Biochemist: The target is a bacterial carboxymuconolactone decarboxylase family protein.

Target sequence: MVPLPEPYRRFQEEYAQVWRAYDALGSAAHGAGPLDERSRALVKLGIAIGAQHEGAVHSHVRKALDAGVSKDEIRHAALLAVTTLGFPAMMAALTWVEDMLK

Starting binder sequence: MSPREEFRLALAEVAREMGEEEFERFVEELAEEAGAELSEKERRELRRLARRFHRAVARGSGAEALEEARRAASYIYTLILDDQYEKH

Predicted starting complex, target first:
Amino acid sequence: MVPLPEPYRRFQEEYAQVWRAYDALGSAAHGAGPLDERSRALVKLGIAIGAQHEGAVHSHVRKALDAGVSKDEIRHAALLAVTTLGFPAMMAALTWVEDMLK
Amino acid sequence: MSPREEFRLALAEVAREMGEEEFERFVEELAEEAGAELSEKERRELRRLARRFHRAVARGSGAEALEEARRAASYIYTLILDDQYEKH
């Protein structure tokens, strides 16, 4: 048996209204302004790094790669965090970035 | 052991017990079980990652094969689990 964290499918079924509202909010925010796909991907990655959420950083690295952002640009996004988040938090983000880049 | 590493090891055990095509279907079913909502492009990517993972496991326990398996598993995990938290 492959272990999975509690699946989103169960949440989607049990709290469908909350899930639909959350998804709709995300879609609205995604489309609300003029940022192109590449710029938006880098901003979202920066937000994930700032939140210090490992899974979010992993997800937004993947999406940045899909948007055509280079590996070095993604690393640079993590490095930019150092003066706001501090060196340990920047290193944590860089580690999570490298999980996806190698 | 981290959840990501537990995932990789369990997935490798399954991969050793079935052929490549059967494993692709297994991974697609796993994505459904996890509640992932994948686009057609993402489903194609998931199938490619499943094949890559299966081939790396078949090559055995050499350092290069293990790293390729780890990388593919990390991408599969992100695609079917982490992305659910980060829709958009």

Structural biologist: Every structure and effect here is a computer prediction, with no lab measurement behind it.

Biochemist: The first step is R71Q, in helix 4 of the binder. What does it do?

Structural biologist: It is predicted to be harmless but no improvement, so the starting design remains the baseline. The arginine rests against the target's K102. Glutamine keeps that contact and adds a hydrogen bond to the K102 backbone, which suggests that a positive charge is dispensable here.

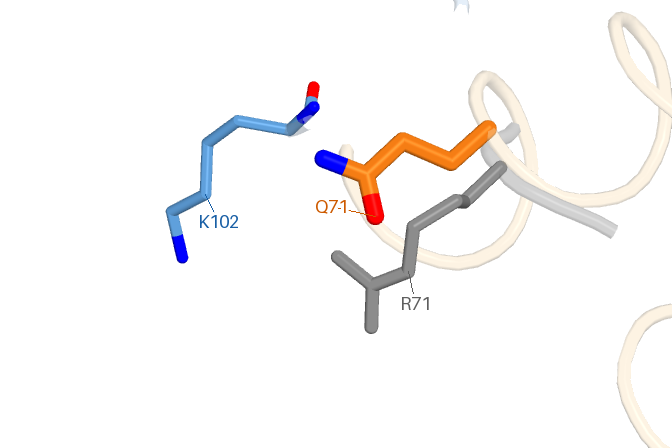
R71Q beside target K102, with the old side chain in gray, the new one in orange and the target in blue. These views use one predicted model apiece and draw its polar contacts as dashes; some don't hold up in repeat predictions, and the text doesn't count them.

Biochemist: What about D83N, further along that helix?

Structural biologist: Predicted affinity is about the same, and the baseline stays. The aspartate makes a hydrogen bond to target S59 and a salt bridge with target R62. Asparagine, similar in shape but neutral, keeps only the hydrogen bond. Elsewhere, a few contacts go, including binder E42's salt bridge with R62, while binder R70 gains one with target D99.

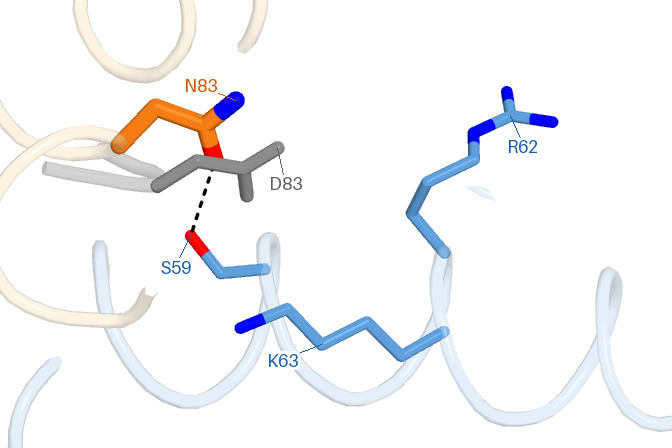
D83N with target residues S59, R62 and K63.

Biochemist: How does L11W fare, in helix 1?

Structural biologist: It is predicted to destabilize the complex greatly and is dropped. The leucine only grazes target V2. With tryptophan, the binder cannot be placed reliably, so there are no new contacts to read. Perhaps the bulky ring disturbs the packing of the binder's own helices.

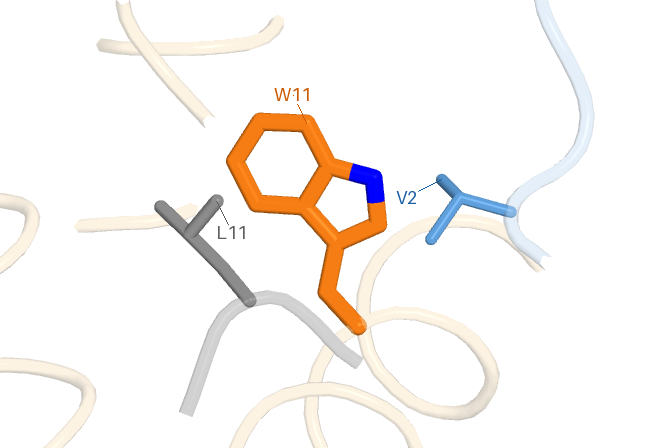
L11W with target residue V2.

Biochemist: And F7K, one turn earlier?

Structural biologist: That variant is predicted to bind far worse, so F7 stays. The phenylalanine lies against target V2, a contact between two nonpolar side chains, while the lysine variant has no dependable position on the target. Lysine may be a poor substitute for the ring's flat packing surface, though that is only an inference.

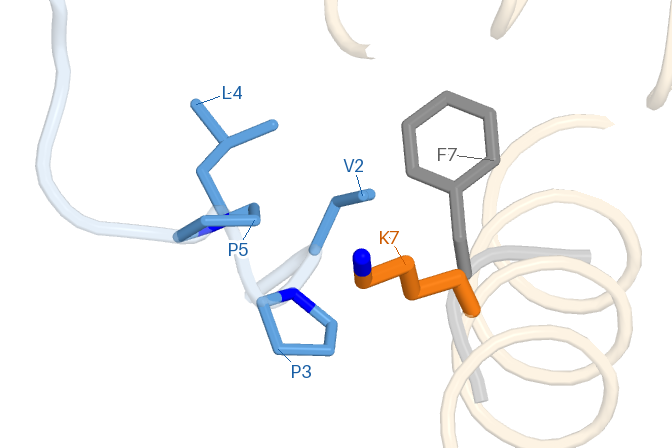
F7K, laid onto the baseline's pose, with target residues V2, P3, L4 and P5.

Biochemist: Back in helix 4, what comes of Q84F?

Structural biologist: Predicted affinity is lower, and the mutation is set aside. The glutamine sits against target Y8. Phenylalanine could in principle stack with a tyrosine, but the prediction leaves the arrangement of this complex uncertain. The site may prefer a polar or less bulky side chain.

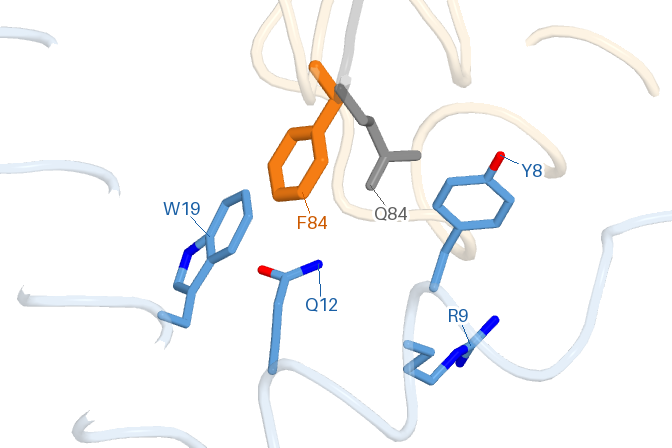
Q84F with target residues Y8, R9, Q12 and W19.

Biochemist: What happens with T78D, in the same helix?

Structural biologist: It is predicted to be very harmful, so threonine stays. T78 nestles among target H58, S59, R62 and M100, and with aspartate no trustworthy complex emerges. A likely reason is that aspartate lacks threonine's methyl group and puts a charge in a closely packed spot, where shedding water is costly even with R62 nearby.

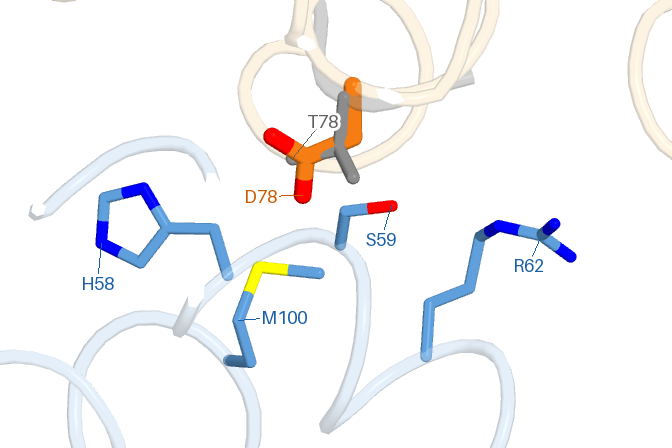
T78D, superimposed on the baseline's pose, with target residues H58, S59, R62 and M100.

Biochemist: And S74I, a turn before that threonine?

Structural biologist: This mutation is predicted to stabilize the complex, and it enters the baseline. Serine hardly reaches target D99 and M100, whereas isoleucine presses against target H58 and D99. The larger, nonpolar side chain probably fills space that serine leaves open. Binder R70 also gains a salt bridge with D99, while binder R4 loses its packing against H58.

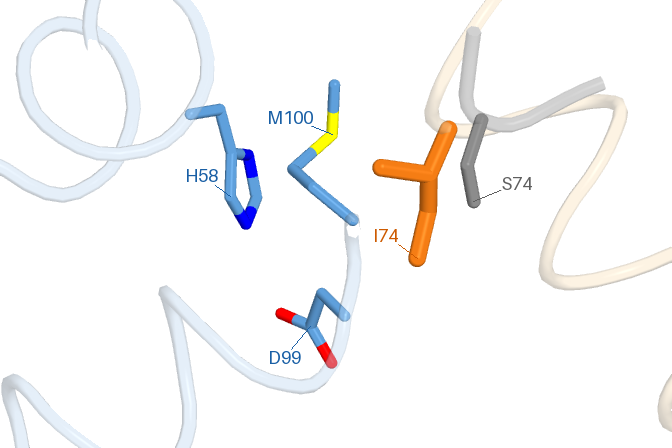
S74I with target residues H58, D99 and M100.

Biochemist: With I74 in place, the next step is E86W, at the end of helix 4. What is the result?

Structural biologist: Predicted affinity is higher, so W86 is carried forward too. The glutamate lies against target A56, S59 and H60, with a hydrogen bond to H60. Tryptophan gives up H60 but covers target H53 and G55 as well as A56 and S59, and the backbone hydrogen bond to target K63 persists. Small residues such as glycine and alanine plausibly leave a surface on which a broad ring can settle. Nearby, binder Q84 gains a backbone hydrogen bond to target Y8, and binder H88 shifts its packing from target S27 to D23.

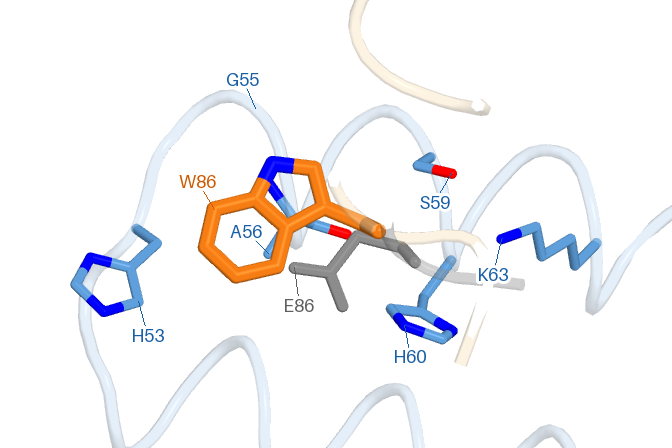
E86W with target residues H53, G55, A56, S59, H60 and K63.

Biochemist: What does D83E do on this baseline?

Structural biologist: It is predicted to bind worse, and aspartate is retained. Glutamate preserves the hydrogen bond to target S59 and the salt bridge with R62, and even adds packing against R62 and a salt bridge with target K63. The contacts therefore don't explain the loss. Possibly the longer side chain has to adopt a strained shape to make them.

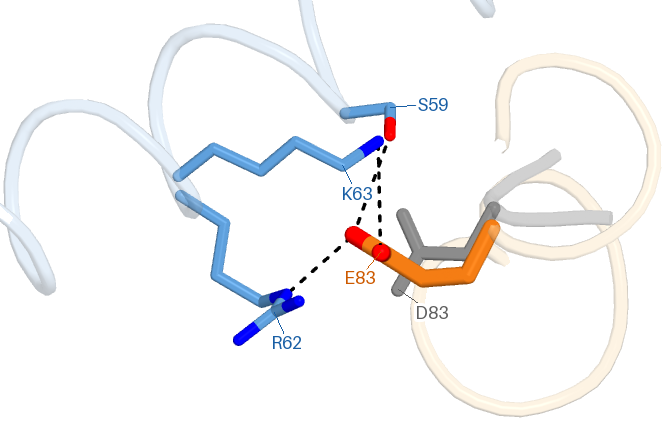
D83E with target residues S59, R62 and K63.

Biochemist: How about L79P, within helix 4?

Structural biologist: Predicted affinity is much lower, so leucine stays. Both residues touch target R62, and the only contact lost is a salt bridge between binder K41 and target D66, which seems too little for so large an effect. Proline cannot donate a backbone hydrogen bond, so it probably weakens the helix that carries most of the interface.

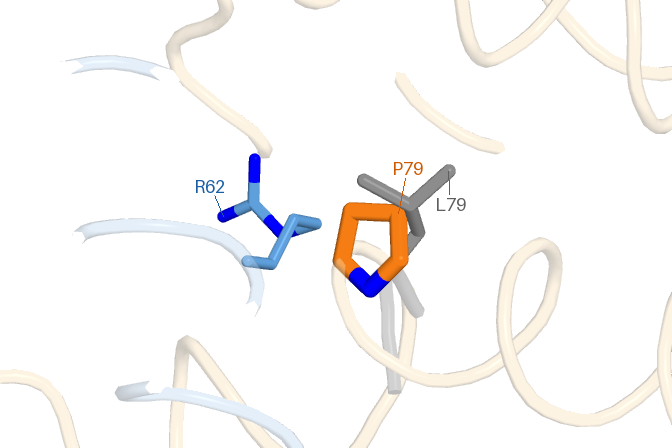
L79P with target residue R62.

Biochemist: Returning to position 84, what does Q84H give?

Structural biologist: It is predicted to be neutral, and the baseline keeps glutamine. Histidine still leans on target Y8, although the backbone hydrogen bond to that residue disappears. So a ring can fit here. Histidine's polarity or smaller size may set it apart from phenylalanine, but the two mutations are made on different baselines.

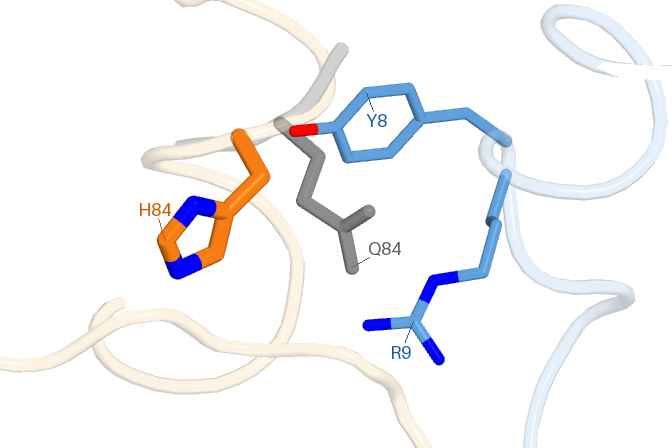
Q84H with target residues Y8 and R9.

Biochemist: What is the effect of Y75Q, also in helix 4?

Structural biologist: It is predicted to be helpful and joins I74 and W86 in the baseline. The tyrosine rests on target R62 and M100. Glutamine keeps the M100 contact and forms hydrogen bonds to the backbone of target D99 and K102. Its amide seems well suited to the backbone groups left free where the target's last helix ends. R62, no longer touching this position, gains a salt bridge with E45 in binder helix 3, which may contribute as well.

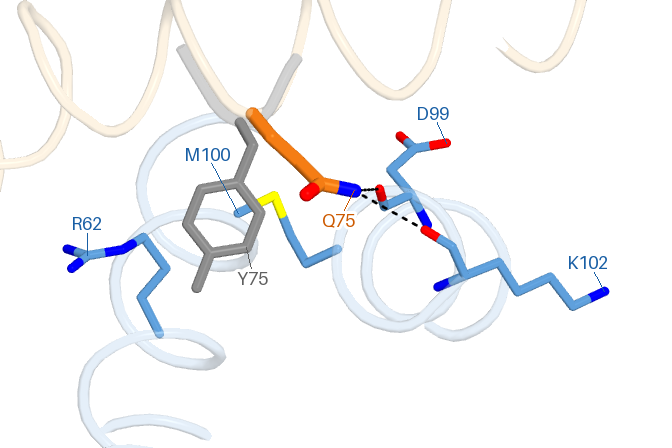
Y75Q with target residues R62, D99, M100 and K102.

Biochemist: Now F7R, in helix 1. How does it compare?

Structural biologist: It is predicted to bind about as well as the baseline, which keeps F7. Arginine maintains the contact with target V2 and also reaches P3 and P5, while binder Y77 comes against V2. Positive charge alone therefore cannot explain the lysine result. Arginine's flat guanidinium group may replace a ring better, or the three mutations now in the baseline may make it more forgiving.

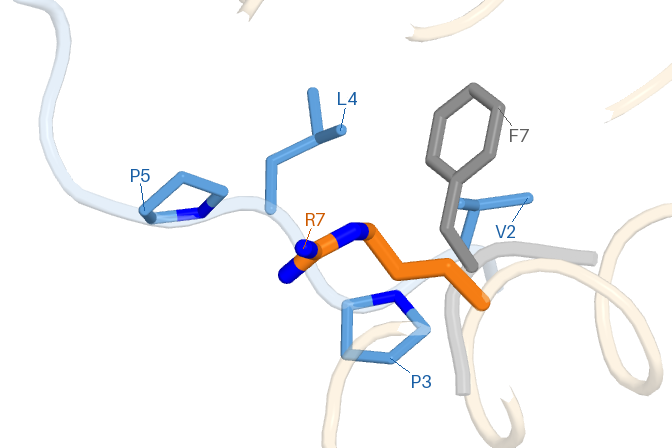
F7R with target residues V2, P3, L4 and P5.

Biochemist: E32K reverses a charge in helix 2. What follows?

Structural biologist: Predicted affinity is essentially unchanged, and the mutation is not kept. The glutamate has no lasting contact with the target, and lysine merely brushes target R9. The position seems too peripheral for its charge to matter much.

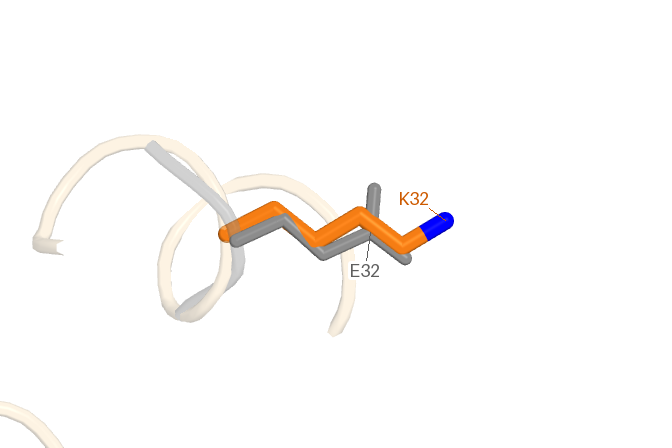
E32K, with no target residue close enough to be drawn.

Biochemist: And A34M, in the same helix?

Structural biologist: It is predicted neither to stabilize nor to destabilize the complex, so alanine remains. Alanine scarcely meets target L4 and R9, while methionine makes full contact with L4. Binder F7 also gains contact with L4, but binder E33 and L81 lose theirs. The packing around that leucine appears to be redistributed with no net gain.

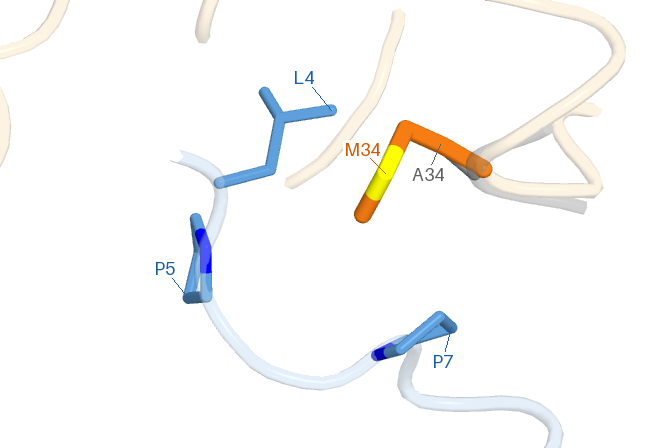
A34M with target residues L4, P5 and P7.

Biochemist: What about E6Q, in helix 1?

Structural biologist: The mutation is predicted to be harmless, without any benefit, and the baseline stands. Glutamate lies against target P3, whereas glutamine only skims it. Neither the charge nor that contact appears to contribute much.

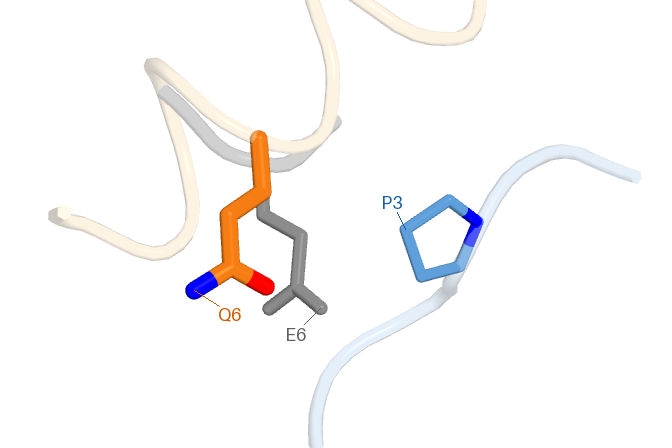
E6Q with target residue P3.

Biochemist: How does D83T turn out, in helix 4?

Structural biologist: It is predicted to destabilize the complex, so D83 stays. Threonine loses both the hydrogen bond to target S59 and the salt bridge with R62, hardly reaching either. Binder T78 also loses contact with S59, and binder L81 with target L4, although binder K87 gains a backbone hydrogen bond to target K63. Since asparagine is tolerated on the earlier baseline, while glutamate and threonine are predicted to be harmful, length and shape seem to matter more here than charge.

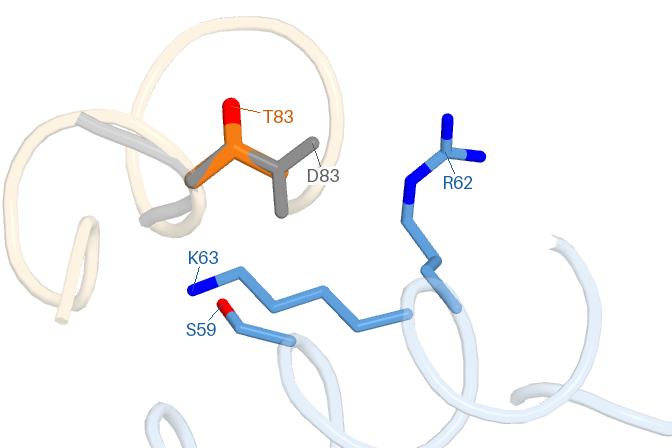
D83T with target residues S59, R62 and K63.

Biochemist: Which design is best overall?

Structural biologist: The one carrying S74I, Y75Q and E86W. It is predicted to bind far better than the start, and its interface is modelled with confidence.

Final binder sequence: MSPREEFRLALAEVAREMGEEEFERFVEELAEEAGAELSEKERRELRRLARRFHRAVARGSGAEALEEARRAAIQIYTLILDDQYWKH

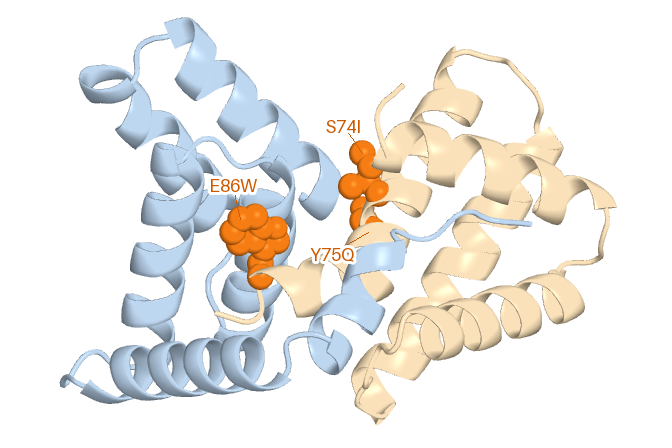
The whole final complex, with the target in pale blue, the binder in pale orange and the side chains changed by S74I, Y75Q and E86W as orange spheres.

Biochemist: So what does this target want from a binder?

Structural biologist: The predictions favor an interface built on an intact helix 4. They prefer a nonpolar side chain such as isoleucine at binder position 74, against target H58 and D99, and glutamine at 75 to hydrogen-bond with the target's C-terminal backbone. Threonine suits 78, among target H58, S59, R62 and M100. Position 83 does best with the shape of aspartate or asparagine, reaching target S59, and 84 with a polar residue such as glutamine or histidine beside target Y8. At 86, a broad tryptophan ring is favored over target H53, G55, A56 and S59.

Around that helix, binder F7, A10, F26 and L30 give target V2 a nonpolar surface, and binder E42 and E45 pair with target R62, though of these only position 7 is varied. Binder positions 6, 32, 34 and 71 each tolerate the one mutation tried.

The predictions argue most strongly against proline at 79, aspartate at 78, tryptophan at 11 and lysine at 7, and also against phenylalanine at 84 and glutamate or threonine at 83. Extra contacts alone are no guarantee of higher predicted affinity, as D83E shows.